The target was a transglutaminase from Betaproteobacteria: MEQTLKTRFGQKPLQVFQAWRQTVAGARGLSDSARMEAINNFFNRNMAFVDDQILWGEVDYWATPLESIGKGGGDCEDFAIAKYFSLLEAGVDNAKLRLTYVKARIGGPESSVTQAHMVLTYYATPQAEPLVLDNLIGEIRPASRRPDLIPVFSFNRDGVYVPGATTASVDRLSRWKNLLQRMQQQGYYP

The starting binder was a nanobody, numbered here sequentially along its chain: QVQLVESGGGLVQAGGSLRLSCAASGSFSEIVTMGWYRQAPGKQREVVATSGRGGVTAYADSVKGRFTISRDNDKNTVDLQMNNLKPEDTADYYCRAMVLGGDDYISDYWGQGTQVTVSS

A model of the two together, with the target as the first chain:
Amino acid sequence: MEQTLKTRFGQKPLQVFQAWRQTVAGARGLSDSARMEAINNFFNRNMAFVDDQILWGEVDYWATPLESIGKGGGDCEDFAIAKYFSLLEAGVDNAKLRLTYVKARIGGPESSVTQAHMVLTYYATPQAEPLVLDNLIGEIRPASRRPDLIPVFSFNRDGVYVPGATTASVDRLSRWKNLLQRMQQQGYYP
Amino acid sequence: QVQLVESGGGLVQAGGSLRLSCAASGSFSEIVTMGWYRQAPGKQREVVATSGRGGVTAYADSVKGRFTISRDNDKNTVDLQMNNLKPEDTADYYCRAMVLGGDDYISDYWGQGTQVTVSS
């Protein structure tokens, strides 16, 4: 990973990369709650939020954690993806994590304006109220304290979940498959 | 509830410098991100630079090394220092802020814009 980072992105992101590796390694010995705090805070503090296509020259490009650290930023999907894979590496069970597409209400409870957004959700058990890890609100909150978010669907390495589902269906997301292939090529073996 | 006021635009010769400033005022819990965007005639609005939590910055490739974004959390300002300006930098420049309100909703604000013209 480090050599790939230097080759593709130069020396500038090296300190953030090293801090990332230390954060993930240190989180392996922690509870899931402490893992989420460490990794959520790391990315929220060390990535700039940028509307999307300019960083990669593609519409709706999903960056690997290495690529996001190398560029120093990303959009909501890039934050959620980086946190997801970092938590898996830290020892959080995949069955507890989902990347969740939402409609986010913007401008207050009376607003009719919504925006596509992605967050990471954590389920202590399949039936539990999920915790929400978000780049826009740094505090980790249960879903009941995020009335601005309307879930549309979620997914992880097991597949796709419709709202309320406890089991996944077959995954057909081409961008997800492309991301997983690039991660293997970068030496990331989840 | 939040207003963004830009200043500092104008006419400058190629190779020159300008400093844009944007001040946020109003009621909010936190400014999540502030940044500068630009729109040239006949083109889509594009990001120039952003400043997020922890002082992390990102730049469009076309401005790296020439432009510097800085944010002052005490004054709720974001500045864009633009050096070695080129005619291609001619555009309307807009300040953008995403803020967390006291109602725990995210709101997205844009300034009115300031014109930058770079003569050859």

All structures and binding effects described here came from computation rather than measurement.

Step 1 made V56R and T57V in the binder's CDR2, and its predicted hold on the target was looser. V56 had rested against target N46, M47 and A48. Arginine added a hydrogen bond to the N46 backbone but gave up A48, while binder position 57 stayed at the margin. A long, charged side chain may have fitted this patch poorly, though the substitutions were not separated. The starting design remained the incumbent.

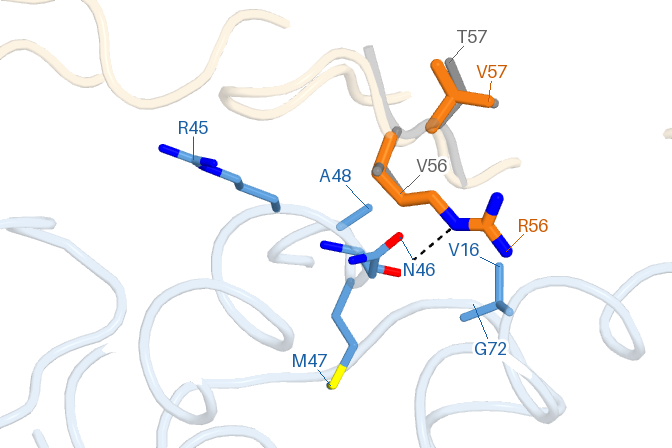
V56R and T57V beside target R45, N46, M47, A48 and G72, with old side chains gray, new ones orange and target residues blue. Each close-up shows one of several predicted models, with close polar atoms joined by dashes; the text follows the consensus of the predictions, so the two can differ.

Step 2 paired A58T in CDR2 with Y105R in CDR3, and the computed binding outcome against the incumbent was a large loss. Binder Y105 had lain against target R105, G108, P109, P147 and D148, whereas A58 had only grazed the target. The variant could not be placed reliably, so its contacts were unknown. Replacing a ring with a positive charge beside target R105 was one plausible cause.

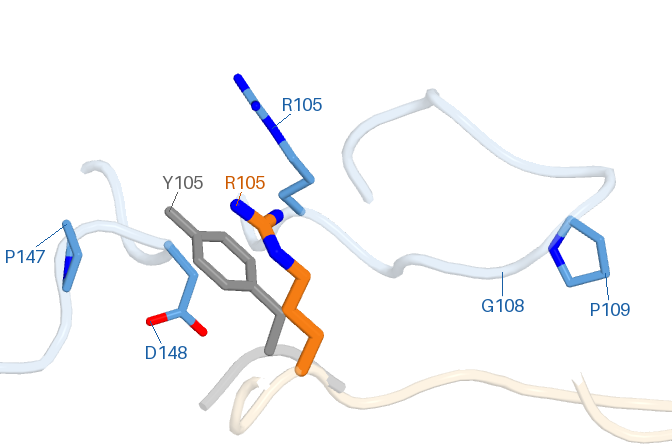
Y105R with target R105, G108, P109, P147 and D148.

Step 3 tried T57Y alone, with a detrimental effect on predicted affinity. Threonine had brushed target A48 and G72, and the larger tyrosine brushed only A48. Farther away, binder D104 gained packing against target R141, and binder I106 lost contact with target I106. The local contacts did not explain the decline.

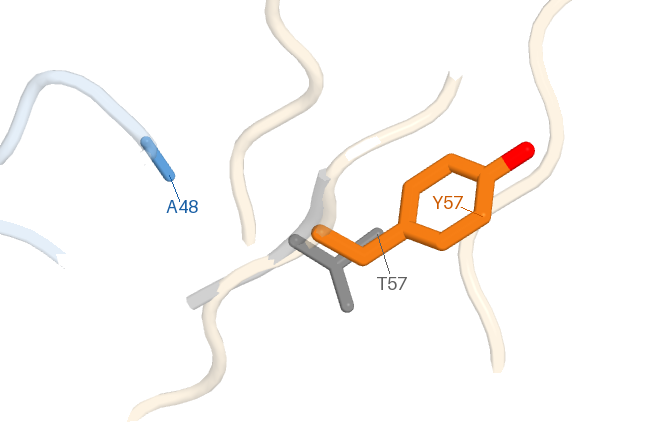
T57Y beside target A48.

In step 4, with T33I in CDR1 and D108S in CDR3 present, the binder's modelled hold loosened. Isoleucine settled against target F49, which threonine had scarcely reached, and binder position 108 remained peripheral. However, binder T50 lost its hydrogen bond to the F49 backbone, and binder I106 lost target I137. The new hydrophobic contact apparently did not repay these disturbances.

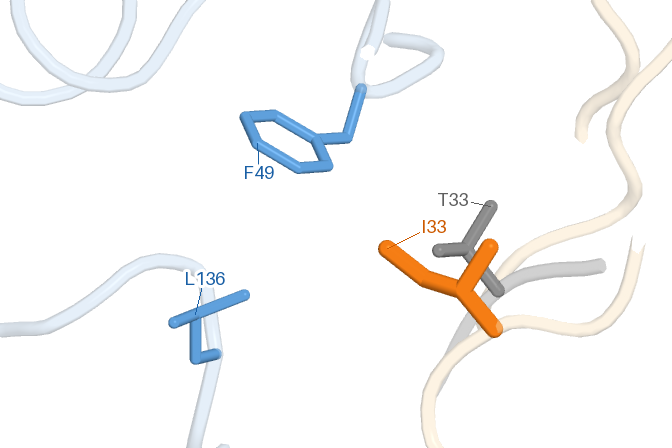
T33I with target F49 and L136.

Following I106M in CDR3 at step 5, the complex showed greatly impaired predicted binding. Binder I106 had nestled among target I106, L136 and I137 while forming a backbone hydrogen bond with target G107. Methionine kept that bond but, of the hydrophobic cluster, retained only L136. Binder V32 also lost target L136, and a new salt bridge from binder D61 to target K71 did not compensate. The cluster seemed to suit a compact, branched side chain better than a flexible one.

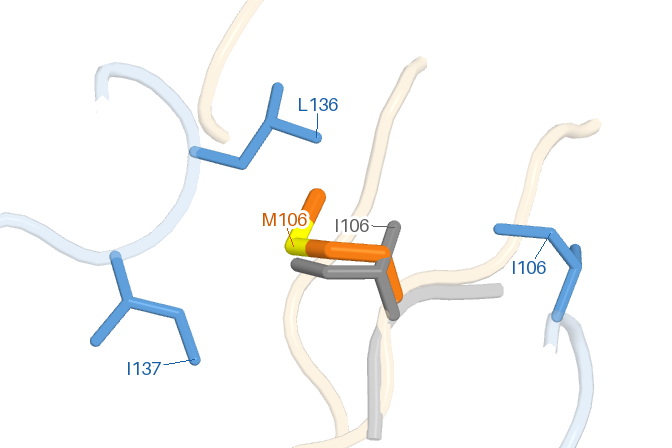
Binder I106M with target I106, L136 and I137.

Step 6 made Y105F and S107T in CDR3, and the predicted hold was far looser. Phenylalanine kept all of tyrosine's partners, and threonine pressed on target G107, which serine had only skimmed. Between them, binder I106 lost contact with target I106. Either the missing hydroxyl or the added branch could have been responsible.

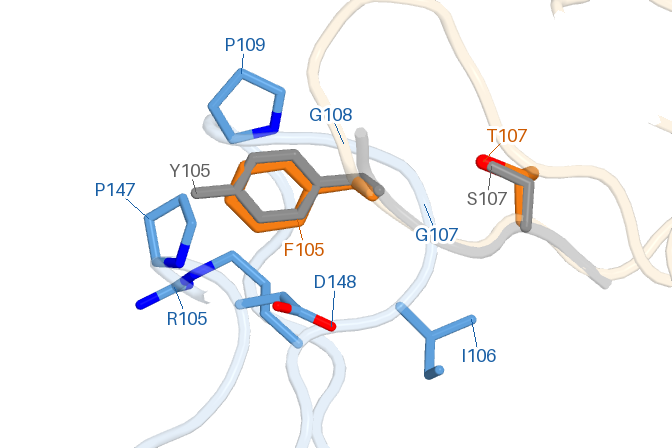
Y105F and S107T with target R105 through P109, P147 and D148.

For T50V in CDR2 at step 7, the computed binding outcome was a gain. Threonine had hydrogen-bonded to the backbone of target F49, whereas valine leaned against target V50. The two side chains are nearly the same shape, so the result suggested that a nonpolar contact was worth more here than a hydroxyl, which must shed water to form its bond. T50V was carried forward in the new incumbent.

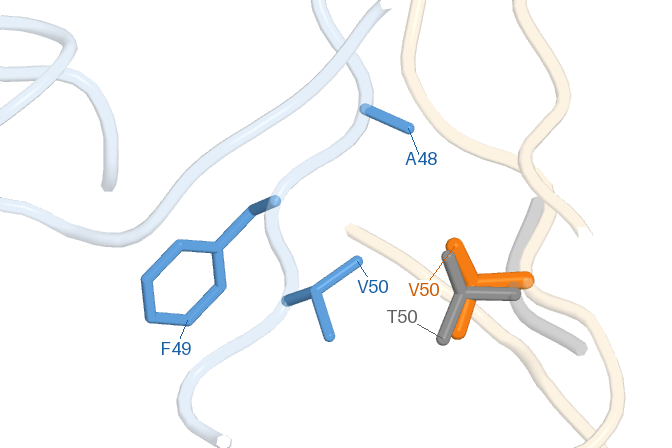
Binder T50V with target A48, F49 and V50.

Step 8 combined T33H with I106L, and the expected effect on affinity was detrimental. Histidine reached target F49, but binder M98 lost it. Leucine kept the backbone bond to target G107 and contact with target L136 and I137, yet missed target I106, and binder L100 slipped off I137. Even an isomer of isoleucine covered the cluster less fully, although histidine may have shared the blame.

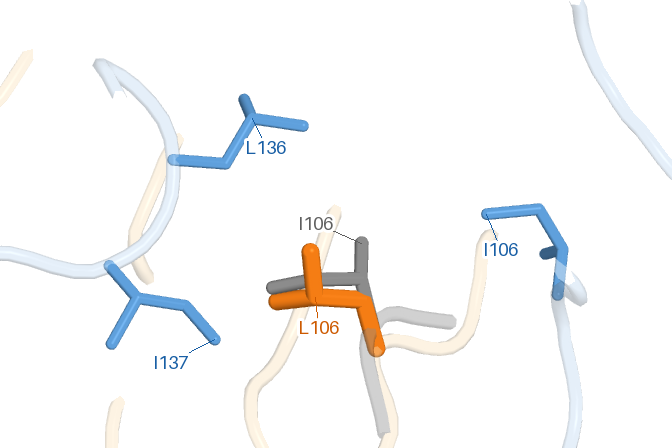
Binder I106L with target I106, L136 and I137.

In step 9, once V56A and A58V were present in CDR2, the modelled hold tightened. Alanine at 56 kept target N46, M47 and A48, giving up only the contact valine had made with target R45 in the incumbent. Valine at 58 engaged target V50, L55 and G72, where alanine had hardly reached the surface. Extending the nonpolar patch around target V50 was the likely benefit, but neither substitution was tested alone. Both joined the incumbent.

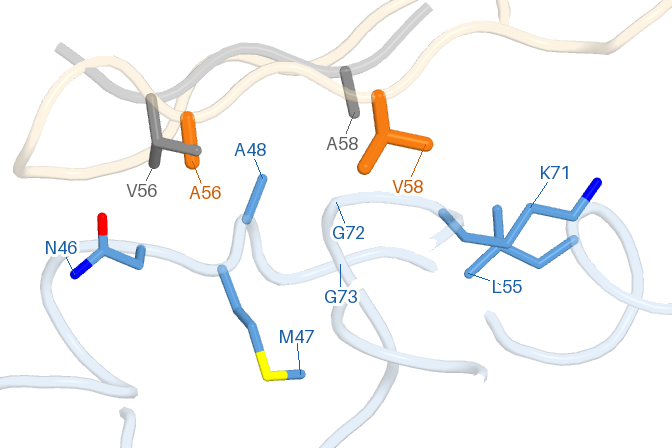
V56A and A58V with target N46, M47, A48, L55 and G72.

Following V32L in CDR1 and D108W in CDR3 at step 10, the complex showed severely impaired binding in the prediction. Leucine touched target L136 as valine had, and tryptophan reached target F49 from a previously marginal position. Binder I106 again lost target I106, suggesting that the added bulk had disturbed the seating of CDR3.

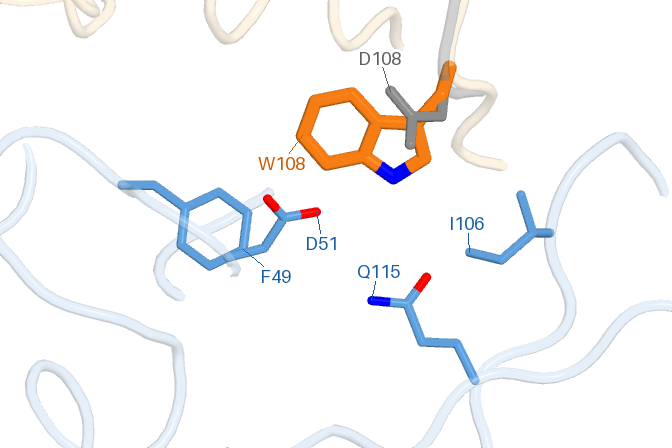
D108W with target F49, D51, I106 and Q115.

Step 11 made R53S in CDR2, and the predicted hold was looser. Arginine had hydrogen-bonded to the backbone of target N135 and L136, whereas serine made no lasting contact. Since this substitution came alone, it pointed to the value of a long hydrogen-bond donor that could span the gap to that loop.

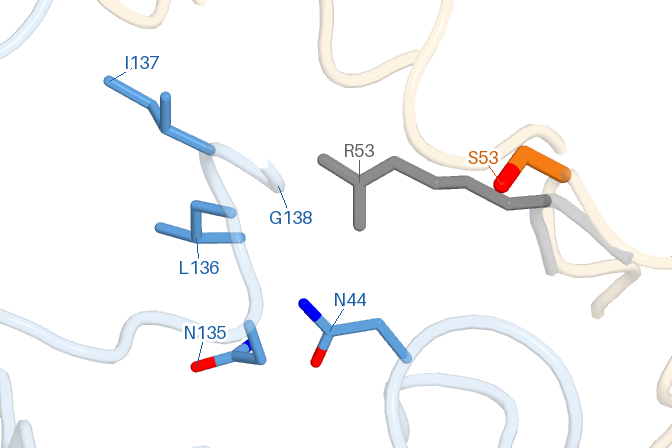
R53S with target N44, N135, L136, I137 and G138.

For Y59S in CDR2 and Y105F at step 12, the computed binding outcome was a wash, and the incumbent stayed. Binder position 59 was peripheral before and after. Phenylalanine kept target R105, G108, P109 and D148 and added P147. The hydroxyl at binder position 105 therefore looked dispensable, which shifted suspicion for step 6 toward S107T, although the surrounding designs differed.

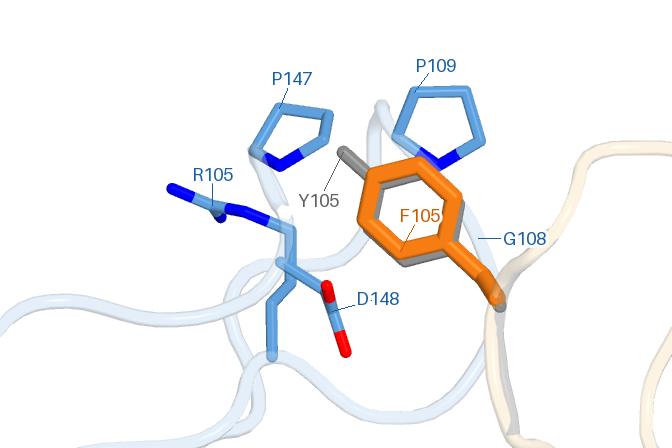
Y105F with target R105, G108, P109, P147 and D148.

Step 13 introduced G52W and G54D in CDR2, with a strongly detrimental effect on predicted affinity. The glycines had lightly touched target A48 and R45, respectively, and no dependable placement emerged for the variant. Glycine fits tight spaces and allows unusual backbone angles, so crowding or a distorted loop was a reasonable guess.

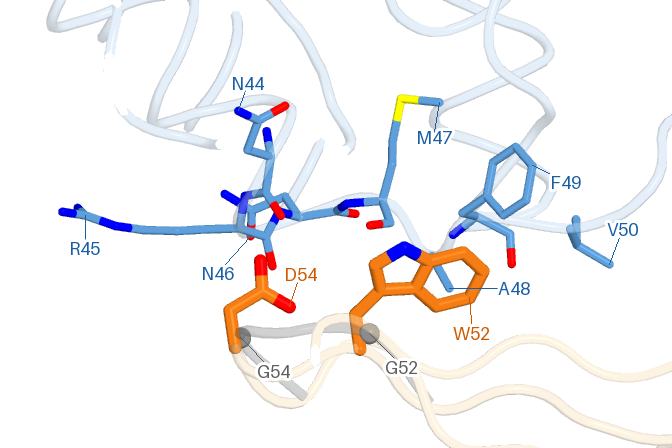
G52W and G54D laid onto the earlier design's pose, beside target N44 through V50.

In step 14, with G52V and G55Y present in the same loop, the modelled hold loosened sharply. Binder G52 had skimmed target A48, and G55 had lacked a steady partner. The binder now sat differently, with V52 against target F153 and V160 and Y55 against target L173. These contacts belonged to another arrangement, suggesting again that the original one could not accommodate larger residues in this glycine-rich turn.

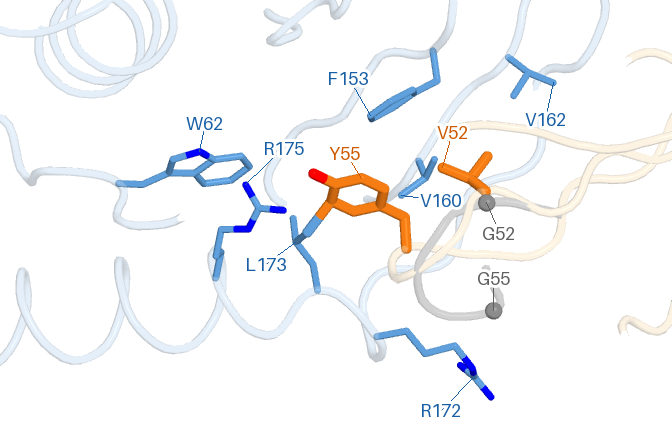
G52V and G55Y, with the old binder laid onto the new pose, near target F153, V160 and L173.

Following R53Y in CDR2 and D104V in CDR3 at step 15, the complex showed impaired predicted binding. Tyrosine lost arginine's bonds to the backbone of target N135 and L136. Valine exchanged a salt bridge with target R141 for packing against target I137, R141, R146, P147 and D148, while binder I106 lost target I106. Broader contact apparently could not make up for the lost interactions.

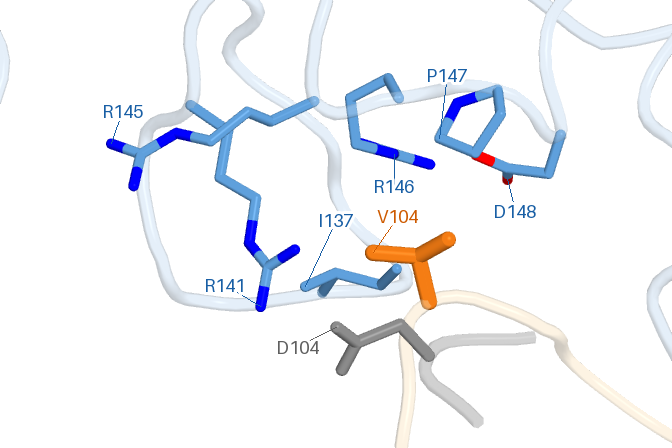
D104V with target I137, R141, R146, P147 and D148.

Step 16 made Y105W and S107Y, and the predicted hold was tighter. Tryptophan kept target R105, G108, P109 and D148 and added P147, while tyrosine lay against target G107 and G108, which serine had only grazed. Elsewhere, binder T33 gained packing and a hydrogen bond to the backbone of target F49, and binder G54 formed a backbone bond with target R45. Broad rings plausibly suited the exposed backbone of this glycine- and proline-rich surface. Both substitutions entered the incumbent, their separate contributions unknown.

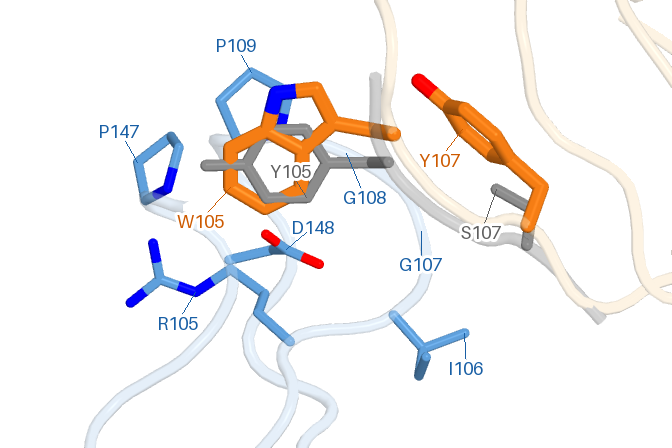
Y105W and S107Y with target R105 through P109, P147 and D148.

For A56I and D104Y at step 17, the computed binding outcome was a loss. Isoleucine reached only the target residues alanine already touched, N46, M47 and A48, and the bond between binder G54 and target R45 disappeared. Tyrosine rested on target R141 but could not reproduce aspartate's salt bridge. Extra bulk, lost charge or both could have mattered.

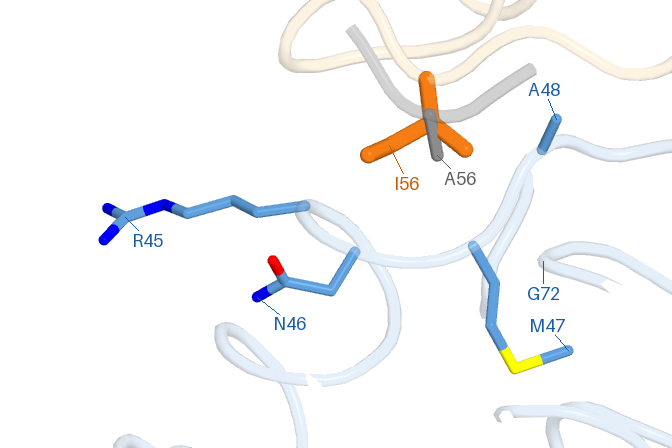
A56I with target R45, N46, M47, A48 and G72.

Step 18 combined V50I with Y107E, and the expected effect on affinity was detrimental. Isoleucine kept the contact with target V50, and binder V58 gained target A48. Glutamate, however, only brushed target I106 and G107, where tyrosine had covered G107 and G108. Losing the ring was the more visible explanation, though V50I could not be cleared.

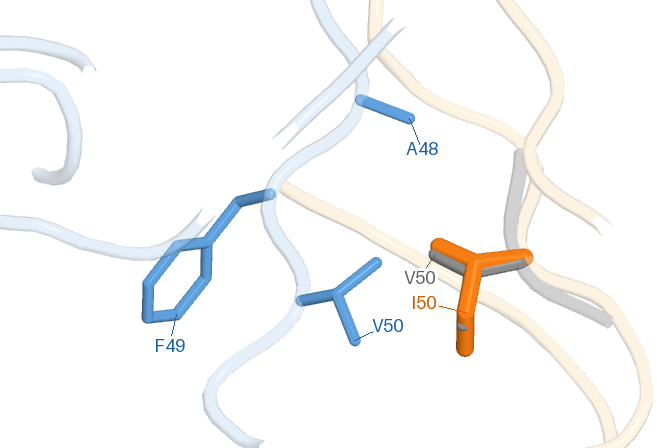
Binder V50I with target A48, F49 and V50.

The best design overall came from step 16, carried T50V, V56A, A58V, Y105W and S107Y, and was predicted to bind far better than the start, with a confidently modelled interface: QVQLVESGGGLVQAGGSLRLSCAASGSFSEIVTMGWYRQAPGKQREVVAVSGRGGATVYADSVKGRFTISRDNDKNTVDLQMNNLKPEDTADYYCRAMVLGGDDWIYDYWGQGTQVTVSS

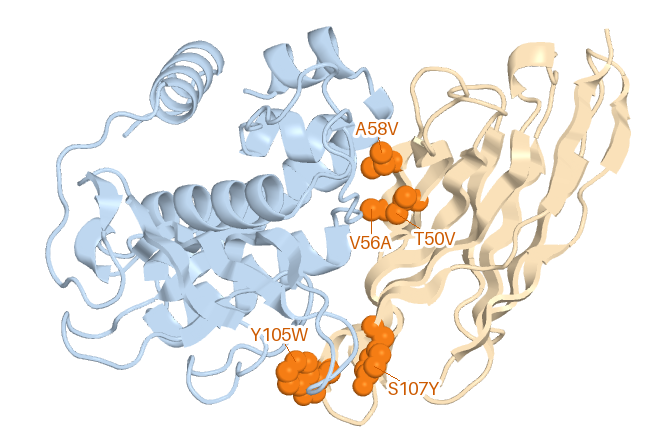
The whole final complex, with the target pale blue, the binder pale orange and side chains that differ from the start as orange spheres.

Taken together, the predictions favored a binder that engaged two hydrophobic patches. In CDR3, isoleucine at 106 covered target I106, L136 and I137 more fully than methionine or leucine did. Aromatic neighbors, best as the pair W105 and Y107, lay over the target's G107 to P109 loop. In CDR2, valines at 50 and 58 met the patch around target V50, alongside a small alanine at 56, while binder T33 and M98 contacted target F49.

Around these patches, the favored designs kept binder R53 for reaching the backbone of target N135 and L136, and binder D104 for pairing with target R141. Binder R96 formed a salt bridge with target D51, though it was never varied. The predictions disfavored variants that replaced the binder's glycines at 52, 54 and 55, enlarged 56 or 57, put a charge at 105 or 107, or gained a new contact at the cost of unseating binder I106.